Q: The target is a sporadic carbohydrate cluster protein of the LIC12192 family, from Actinomycetota, or possibly one domain of it. The binder is a nanobody, numbered sequentially rather than by an antibody scheme.

Target: MKKLRGYIFARPFMGERAPQHVQNIILRDYCNKKGFELLLAATEYAMPDSSMILESVLDDLDSVDGVVFYSLYQLPTQSKQRSSVYSRALKSGKSLHFAVEGMSITKPSDIDSVEQCLLVKTTLDHCISKVEV

Starting nanobody: QWQLVESGGGLVQAGGSLRLSCTASGFIIGLSNSGWYRQTAGNEREWVAFIFIDGITVYADSVKGRFTISRDNAKNTVYLQMNSLKPEDTAVYYCATLALAGLGGISWGQGTPVTVSS

Co-folded model of the target and the binder:
Amino acid sequence: MKKLRGYIFARPFMGERAPQHVQNIILRDYCNKKGFELLLAATEYAMPDSSMILESVLDDLDSVDGVVFYSLYQLPTQSKQRSSVYSRALKSGKSLHFAVEGMSITKPSDIDSVEQCLLVKTTLDHCISKVEV
Amino acid sequence: QWQLVESGGGLVQAGGSLRLSCTASGFIIGLSNSGWYRQTAGNEREWVAFIFIDGITVYADSVKGRFTISRDNAKNTVYLQMNSLKPEDTAVYYCATLALAGLGGISWGQGTPVTVSS
């Protein structure tokens, strides 16, 4: 059974604050449905834009089969930083999972779908705020 | 104008080698995640080899040990060295960059055909 390290936030993201307990429930549900073992989640610091705990998780990838994020919107906001997350996981032969979206990255061709989702979400938020009738 | 131009395809006998080139114009290839895909008639494009901004390389299992991706930033070019070619490697090979810095989606070259004869 593949073992995934959970990764959750102590801070809001994309205008949402999910309590850590709720994030862990969603991670557990994702892993149960996919047949993965969920390892104790690492919690990112509350400081805005911090990825220090994510870096530590990525430094320890050899001990796990992958990482499960609560949401893909918890990836670093800068595209170069996200690229490093992808390259480190894929070079190590490890998977990235996003529980809310039900998406994963197991090969380079999966990256585009995740990146497009990030772009579409940002665009929709701007449109909804300007076009409400 | 952003462009990717592939070259180096052709006809080669099984066991032979080819080197594909992909030259970018209008943007800096070293600031994007880029790689090679291939497509046979009636099928979807499949990734072959990929090089990230940080220089890390990854390969599809079907080509590991035979293909090598590299980048020359001075020439704004990504290469695919294909050794020990098999008839199964026959395809149109496409250079691609992933969406980066607001480009949206994948940017593709025109493709370069590779035929490996038995």

What is the site like?

A: It is mostly helical, with the target's hydrophobic Tyr86, Leu90, Pro108 and Ile111 among serines and charged residues. Every structure and binding outcome here comes from computation, not experiment.

Q: What does Asn33Ser/Leu98Met/Gly105Arg/Ile106Lys do for the nanobody?

A: Predicted binding is essentially unchanged, so the starting design stays. In CDR3, Lys106 replaces packing on the target's Asp112 with a salt bridge, Met98 rests on target Ile111 as leucine does, and Arg105 finds no steady partner. In CDR1, Ser33 loses asparagine's hydrogen bond to target Ser83. Gain and loss may cancel.

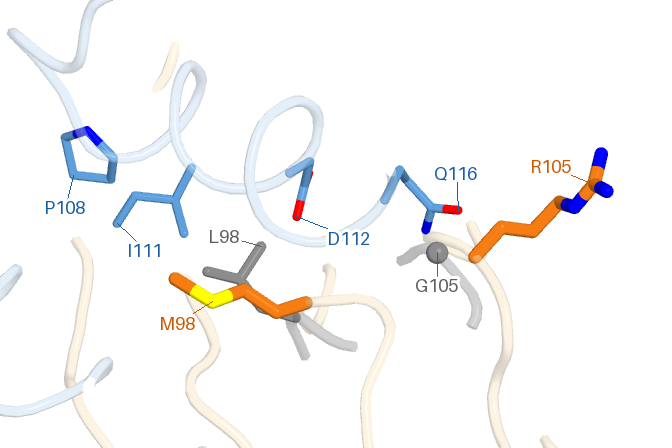
Leu98Met and Gly105Arg, with old side chains gray, new ones orange, and target Pro108, Ile111, Asp112 and Gln116 blue. The close-ups each come from a single predicted structure, whose polar contacts are dashed; some don't hold up in repeat predictions, and the text doesn't count them.

Q: And Val58Tyr/Leu100Thr?

A: This design is far inferior to the start by the score. Val58 in CDR2 sits against the target's Leu90, Lys91 and Pro108, while Leu100 in CDR3 only grazes target Ser79. Tyrosine may be too bulky, but the variant cannot be placed reliably.

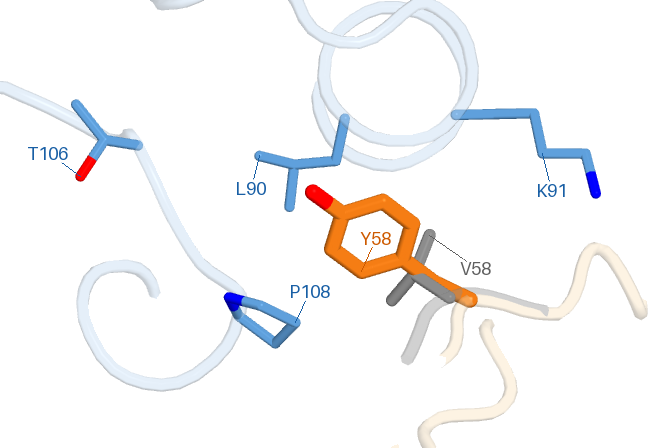
Val58Tyr beside target Leu90, Lys91 and Pro108.

Q: What about Asp54Leu/Gly105Lys?

A: Predicted binding is greatly reduced, with no dependable binding geometry. Leucine's side chain cannot reproduce the hydrogen bond from CDR2's Asp54 to target Ser87, and lysine adds bulk where Gly105 skims target Asp112 and Gln116. Either could be responsible.

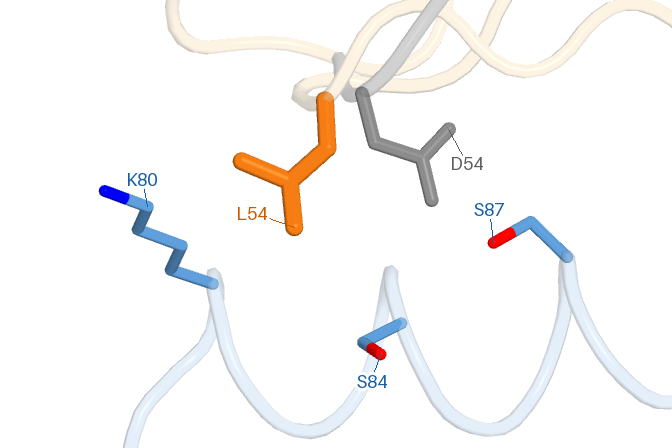
Asp54Leu near target Lys80, Ser84 and Ser87.

Q: How does Val58Asn/Gly104Ala fare?

A: It is expected to be a much weaker binder than the start, and its placement is uncertain. Polar asparagine probably suits target Leu90 and Pro108 less well than valine does. Gly104 has no stable contact, though replacing it could restrict CDR3's shape.

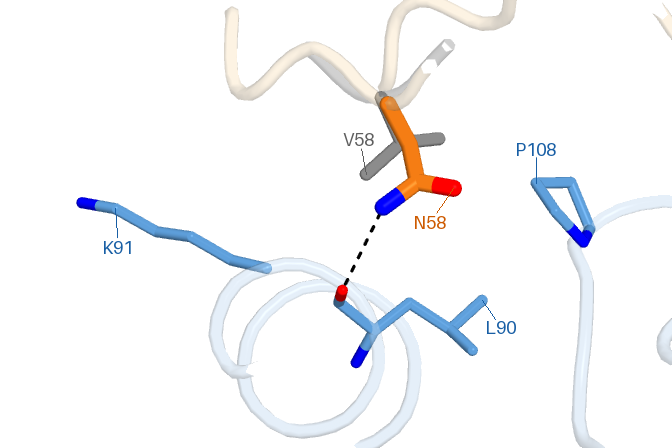
Val58Asn with target Leu90, Lys91 and Pro108.

Q: And Phe52Asn/Gly104Asp?

A: Predicted binding is sharply reduced, and no convincing complex emerges. Phe52 in CDR2 lies against the target's Tyr86, Ser87 and Ile111, a surface that small, polar asparagine would struggle to cover. The new charge in CDR3 may contribute too.

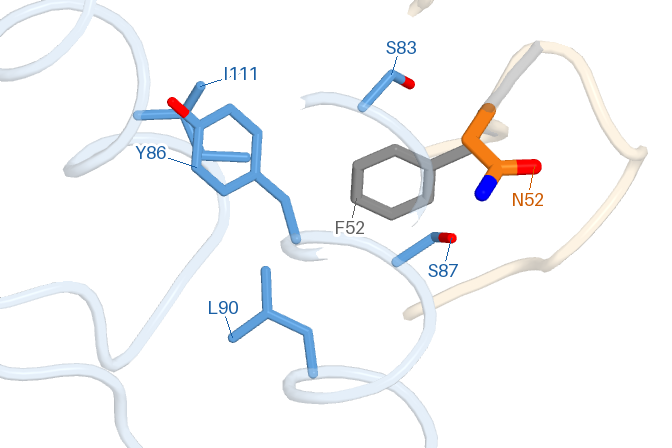
Phe52Asn, overlaid on the earlier design's pose, with target Tyr86, Ser87 and Ile111.

Q: What happens with Asn33Ile/Ile106Thr?

A: Predicted binding is improved, making this the best design so far and the base for further mutations. Ile33 packs against target Ser83 instead of hydrogen bonding to it, while Thr106 makes the opposite exchange at target Asp112, whose carboxylate is a natural partner for a hydroxyl. The binder's Ile53 also gains packing on target Lys80 and Ser83, plus a backbone hydrogen bond to that serine. Neither mutation can be credited alone.

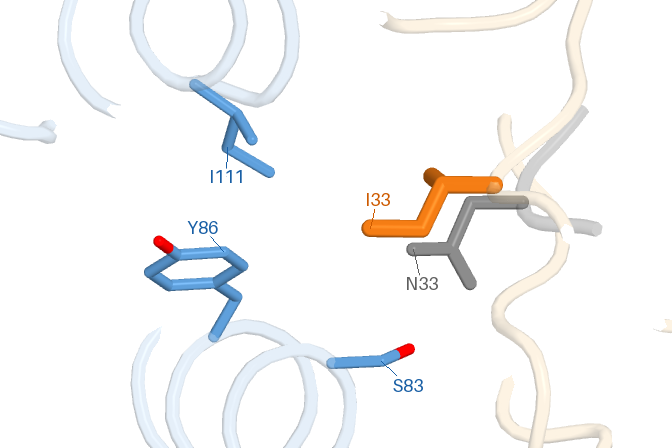
Asn33Ile beside target Ser83, Tyr86 and Ile111.

Q: What about Phe52Trp/Asp54Asn/Ala101Arg/Thr106Tyr?

A: By the score, it is far inferior to the best design so far, and its orientation is unresolved. It alters Phe52's packing and the side chains that hydrogen bond to target Ser87 and Asp112, while Ala101 only brushes target Arg82 and Glu115. Three larger side chains may crowd the interface.

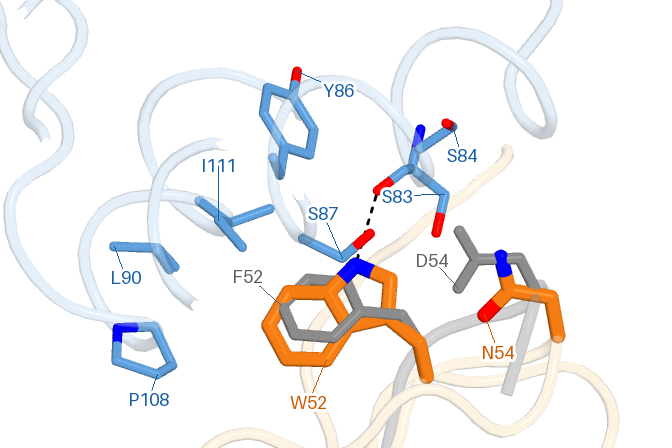
Phe52Trp and Asp54Asn with target Tyr86, Ser87, Leu90 and Ile111.

Q: And Phe52Tyr/Leu98Asp?

A: A much weaker binder is expected, with no trustworthy placement. Both original residues touch target Ile111. Burying a hydroxyl or, especially, a charge beside that hydrophobic side chain is plausibly costly.

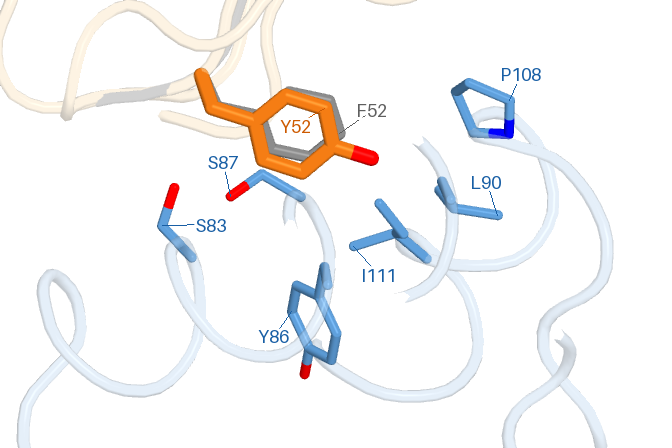
Phe52Tyr, superimposed on the earlier design's pose, with target Tyr86, Leu90 and Ile111.

Q: How does Ile33Ser/Thr57Ile/Ala101Ser/Thr106Leu compare?

A: Predicted binding is greatly reduced. Ser33 hardly reaches target Ser83, Ile57 in CDR2 loses the backbone hydrogen bond to target Lys91, and Ser101 has no lasting contact. Leu106, lacking a hydroxyl, bonds to target Asp112 only through backbone. The binder's Tyr37 also loses its packing on target Ser109, and Ile53 loses target Lys80 and its bond to Ser83, suggesting widespread loosening.

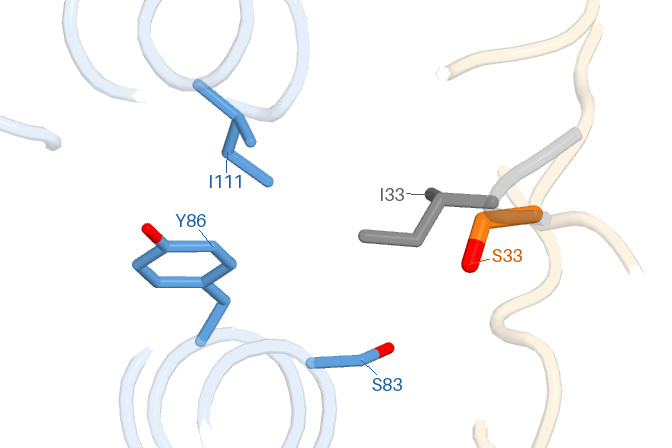
Ile33Ser near target Ser83, Tyr86 and Ile111.

Q: And Ala101Ser/Thr106Ile?

A: It is about level by the score and is not kept. Ile106 packs on target Asp112 in place of the hydrogen bond, and Ser101 merely grazes target Ser79. Around target Ser83, the binder gains packing from Leu100 but loses Ile33's packing and Ile53's backbone bond. Thr106's hydroxyl therefore seems dispensable.

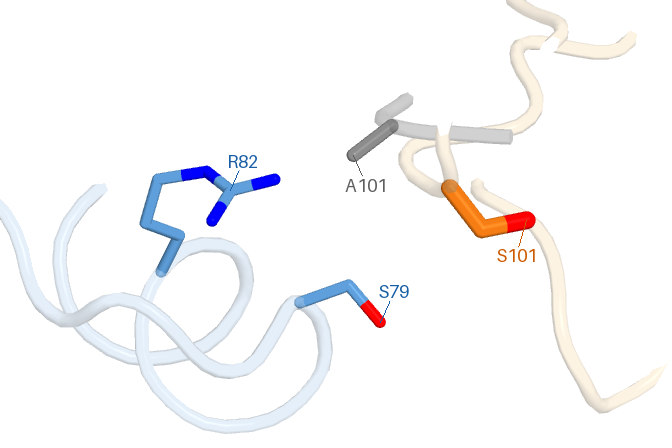
Ala101Ser beside target Ser79 and Arg82.

Q: What does Ile56Tyr/Leu98Asn do?

A: It is expected to bind far more weakly, and the complex is poorly defined. Ile56 in CDR2 leans on target Ser87 and Lys91, and Leu98 on target Ile111. Extra bulk at the first position or polarity at the second could spoil that fit.

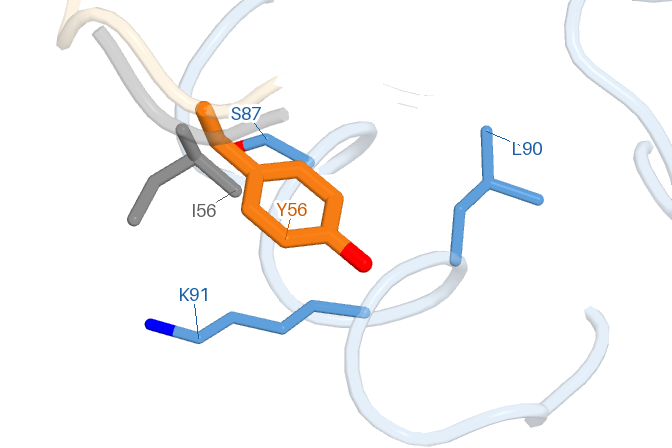
Ile56Tyr with target Ser87, Leu90 and Lys91.

Q: What about Ile53Leu/Leu100Ile?

A: Predicted binding is about the same, so the best design so far stands. Leu53 still touches target Lys80 and Ser83 but lacks the backbone hydrogen bond. Ile100 adds target Ser83 to the Ser79 and Glu115 contacts that leucine now makes. Preserving size and hydrophobicity may explain the tolerance.

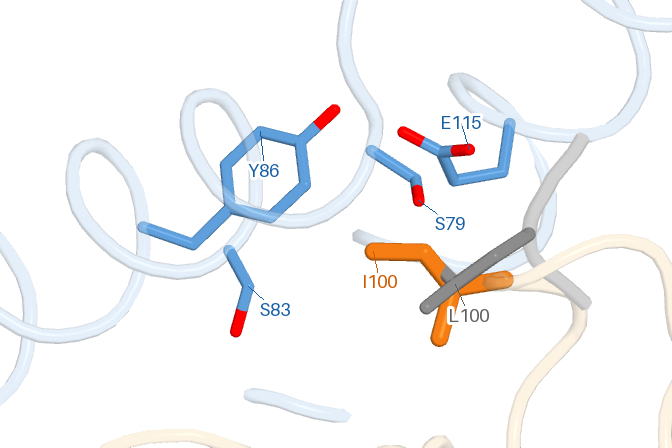
Leu100Ile among target Ser79, Ser83, Tyr86 and Glu115.

Q: And Phe52Gln/Gly105Tyr?

A: This design is far inferior by the score, with no reliable arrangement on the target. Glutamine removes the ring lying against target Tyr86 and Ile111, while tyrosine adds one where glycine scarcely meets target Gln116. Lost packing is a likely cause, though crowding is also possible.

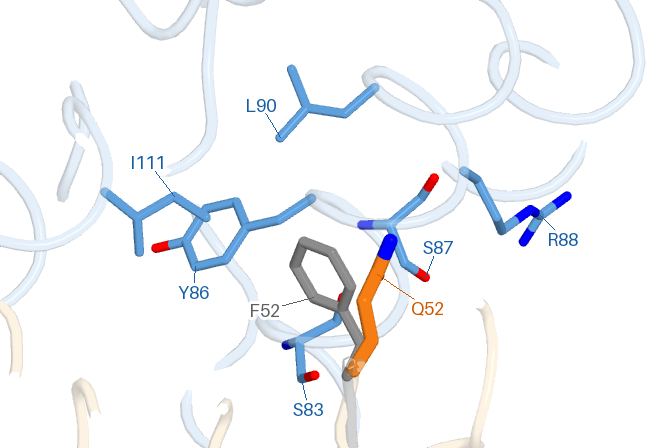
Phe52Gln, laid onto the earlier design's pose, with target Tyr86, Ser87 and Ile111.

Q: How does Phe50Gly/Phe52Asn/Ile53Leu/Leu100Phe fare?

A: Predicted binding is severely reduced, and the new contacts cannot be assigned. CDR2 loses two rings, Phe50 on target Pro108 and Phe52 on target Tyr86, Ser87 and Ile111. That probably matters more than Leu53, which is tolerated earlier, although Phe100 also adds bulk near target Ser79 and Glu115.

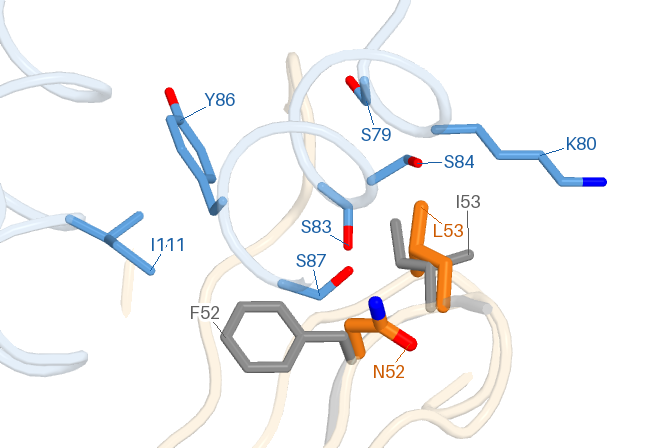
Phe52Asn and Ile53Leu, overlaid on the earlier design's pose, with target Lys80, Ser83, Tyr86 and Ile111.

Q: And Ile53Leu/Leu98Ile?

A: It is superior by the score and becomes the best design so far. Where Leu98 packs only on target Ile111, Ile98 also reaches target Pro108 and Asp112. Leu53 keeps its packing on target Ser83 but loses the backbone bond and target Lys80, and the binder's Ile33 loses its Ser83 contact. Isoleucine's branching near the backbone may fit position 98 better, though that mutation never appears alone.

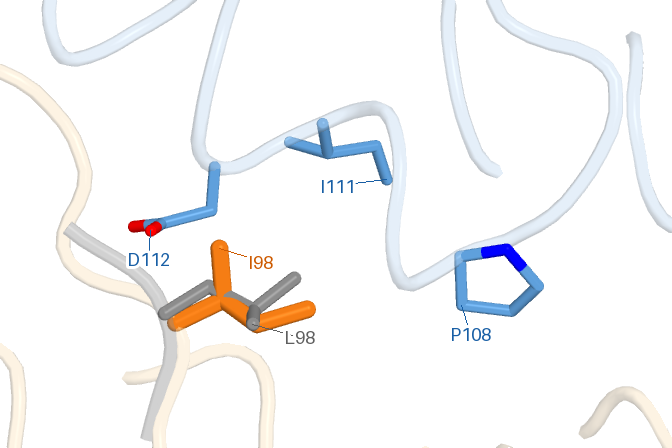
Leu98Ile beside target Pro108, Ile111 and Asp112.

Q: What about Ser32Arg/Ala101Asp/Gly102Arg/Leu103Pro?

A: It is expected to be a stronger binder, and all four mutations carry forward. Beforehand, Ala101 makes backbone hydrogen bonds to target Ser79 and Glu115 and touches target Leu119. Asp101 instead hydrogen bonds to Ser79 and forms a salt bridge with target Arg82, despite lying near the like-charged Glu115. Arg102 adds a backbone bond to target Gln116, and Pro103 rests on Leu119, whereas leucine there touches Ser79. Proline may also stiffen CDR3. The binder's Leu53 regains the backbone bond to target Ser83, while CDR1 position 32 has no steady contact before or after.

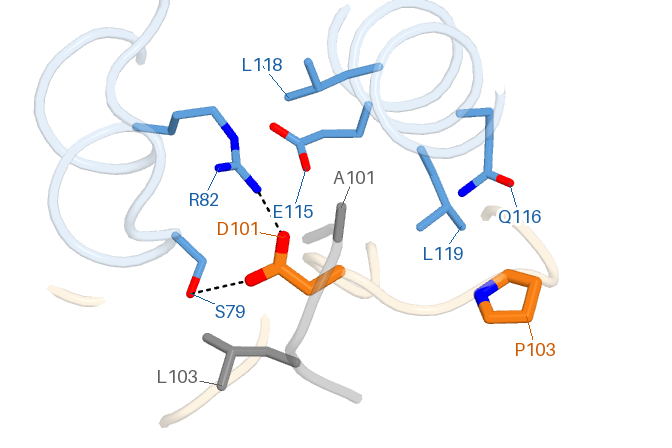
Ala101Asp and Leu103Pro with target Ser79, Arg82, Glu115 and Leu119.

Q: And Asp54Thr/Ile98His?

A: Predicted binding is greatly reduced from the best design so far. Thr54 loses the hydrogen bond to target Ser87. His98 packs on target Ser109 and Asp112 and hydrogen bonds to the latter, but leaves target Ile111. The binder also loses Ile56's packing on target Lys91 and Arg102's bond to target Gln116. The new polar contact apparently cannot offset these losses.

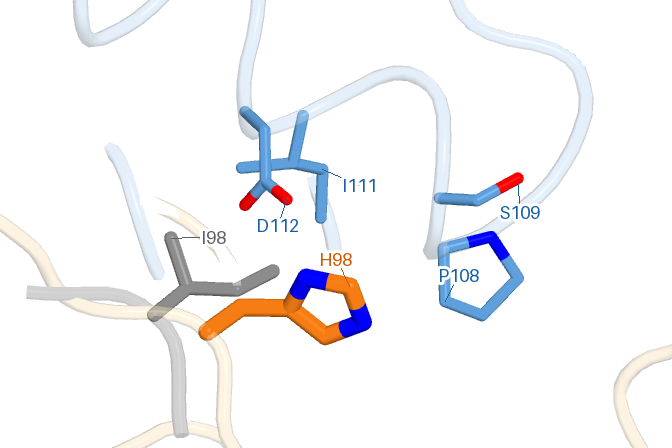
Ile98His near target Pro108, Ser109, Ile111 and Asp112.

Q: Which design is best overall?

A: The one carrying Ser32Arg/Asn33Ile/Ile53Leu/Leu98Ile/Ala101Asp/Gly102Arg/Leu103Pro/Ile106Thr. It is far superior to the start by the score, and its interface is confidently predicted.

Its sequence: QWQLVESGGGLVQAGGSLRLSCTASGFIIGLRISGWYRQTAGNEREWVAFIFLDGITVYADSVKGRFTISRDNAKNTVYLQMNSLKPEDTAVYYCATIALDRPGGTSWGQGTPVTVSS

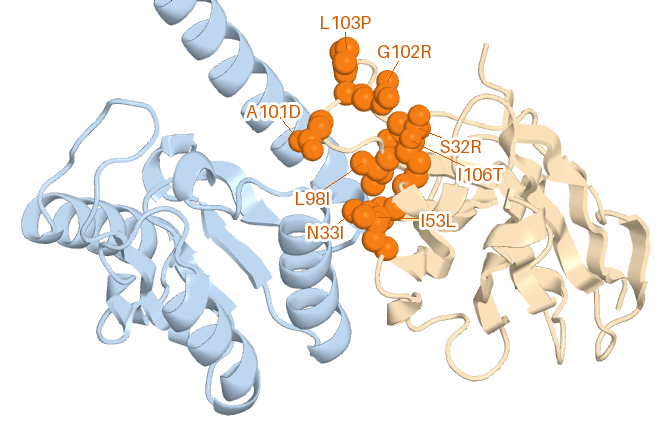
The whole final complex, with the target pale blue, the binder pale orange, and side chains that differ from the start as orange spheres.

Q: What does this target want from a binder?

A: The predictions favor a hydrophobic center: Phe52 against target Tyr86 and Ile111, Phe50 and framework Trp47 on target Pro108, compact Ile56 and Val58 by target Lys91, and isoleucines at 33 and 98 touching Ile111. Positions 53 and 100 accept leucine or isoleucine.

Around that center, they favor polar partners: Asp54 for target Ser87, Asp101 for target Ser79 and Arg82, and Thr106 for target Asp112, although isoleucine is tolerated there. Backbone hydrogen bonds at binder positions 53, 57 and 102, with Pro103 on target Leu119, round out the interface.

They disfavor replacing the binder's Phe52, Asp54 or Val58, or putting a polar side chain at 98. Every such design scores far lower, but each carries other mutations too, so blame for any single position remains an inference.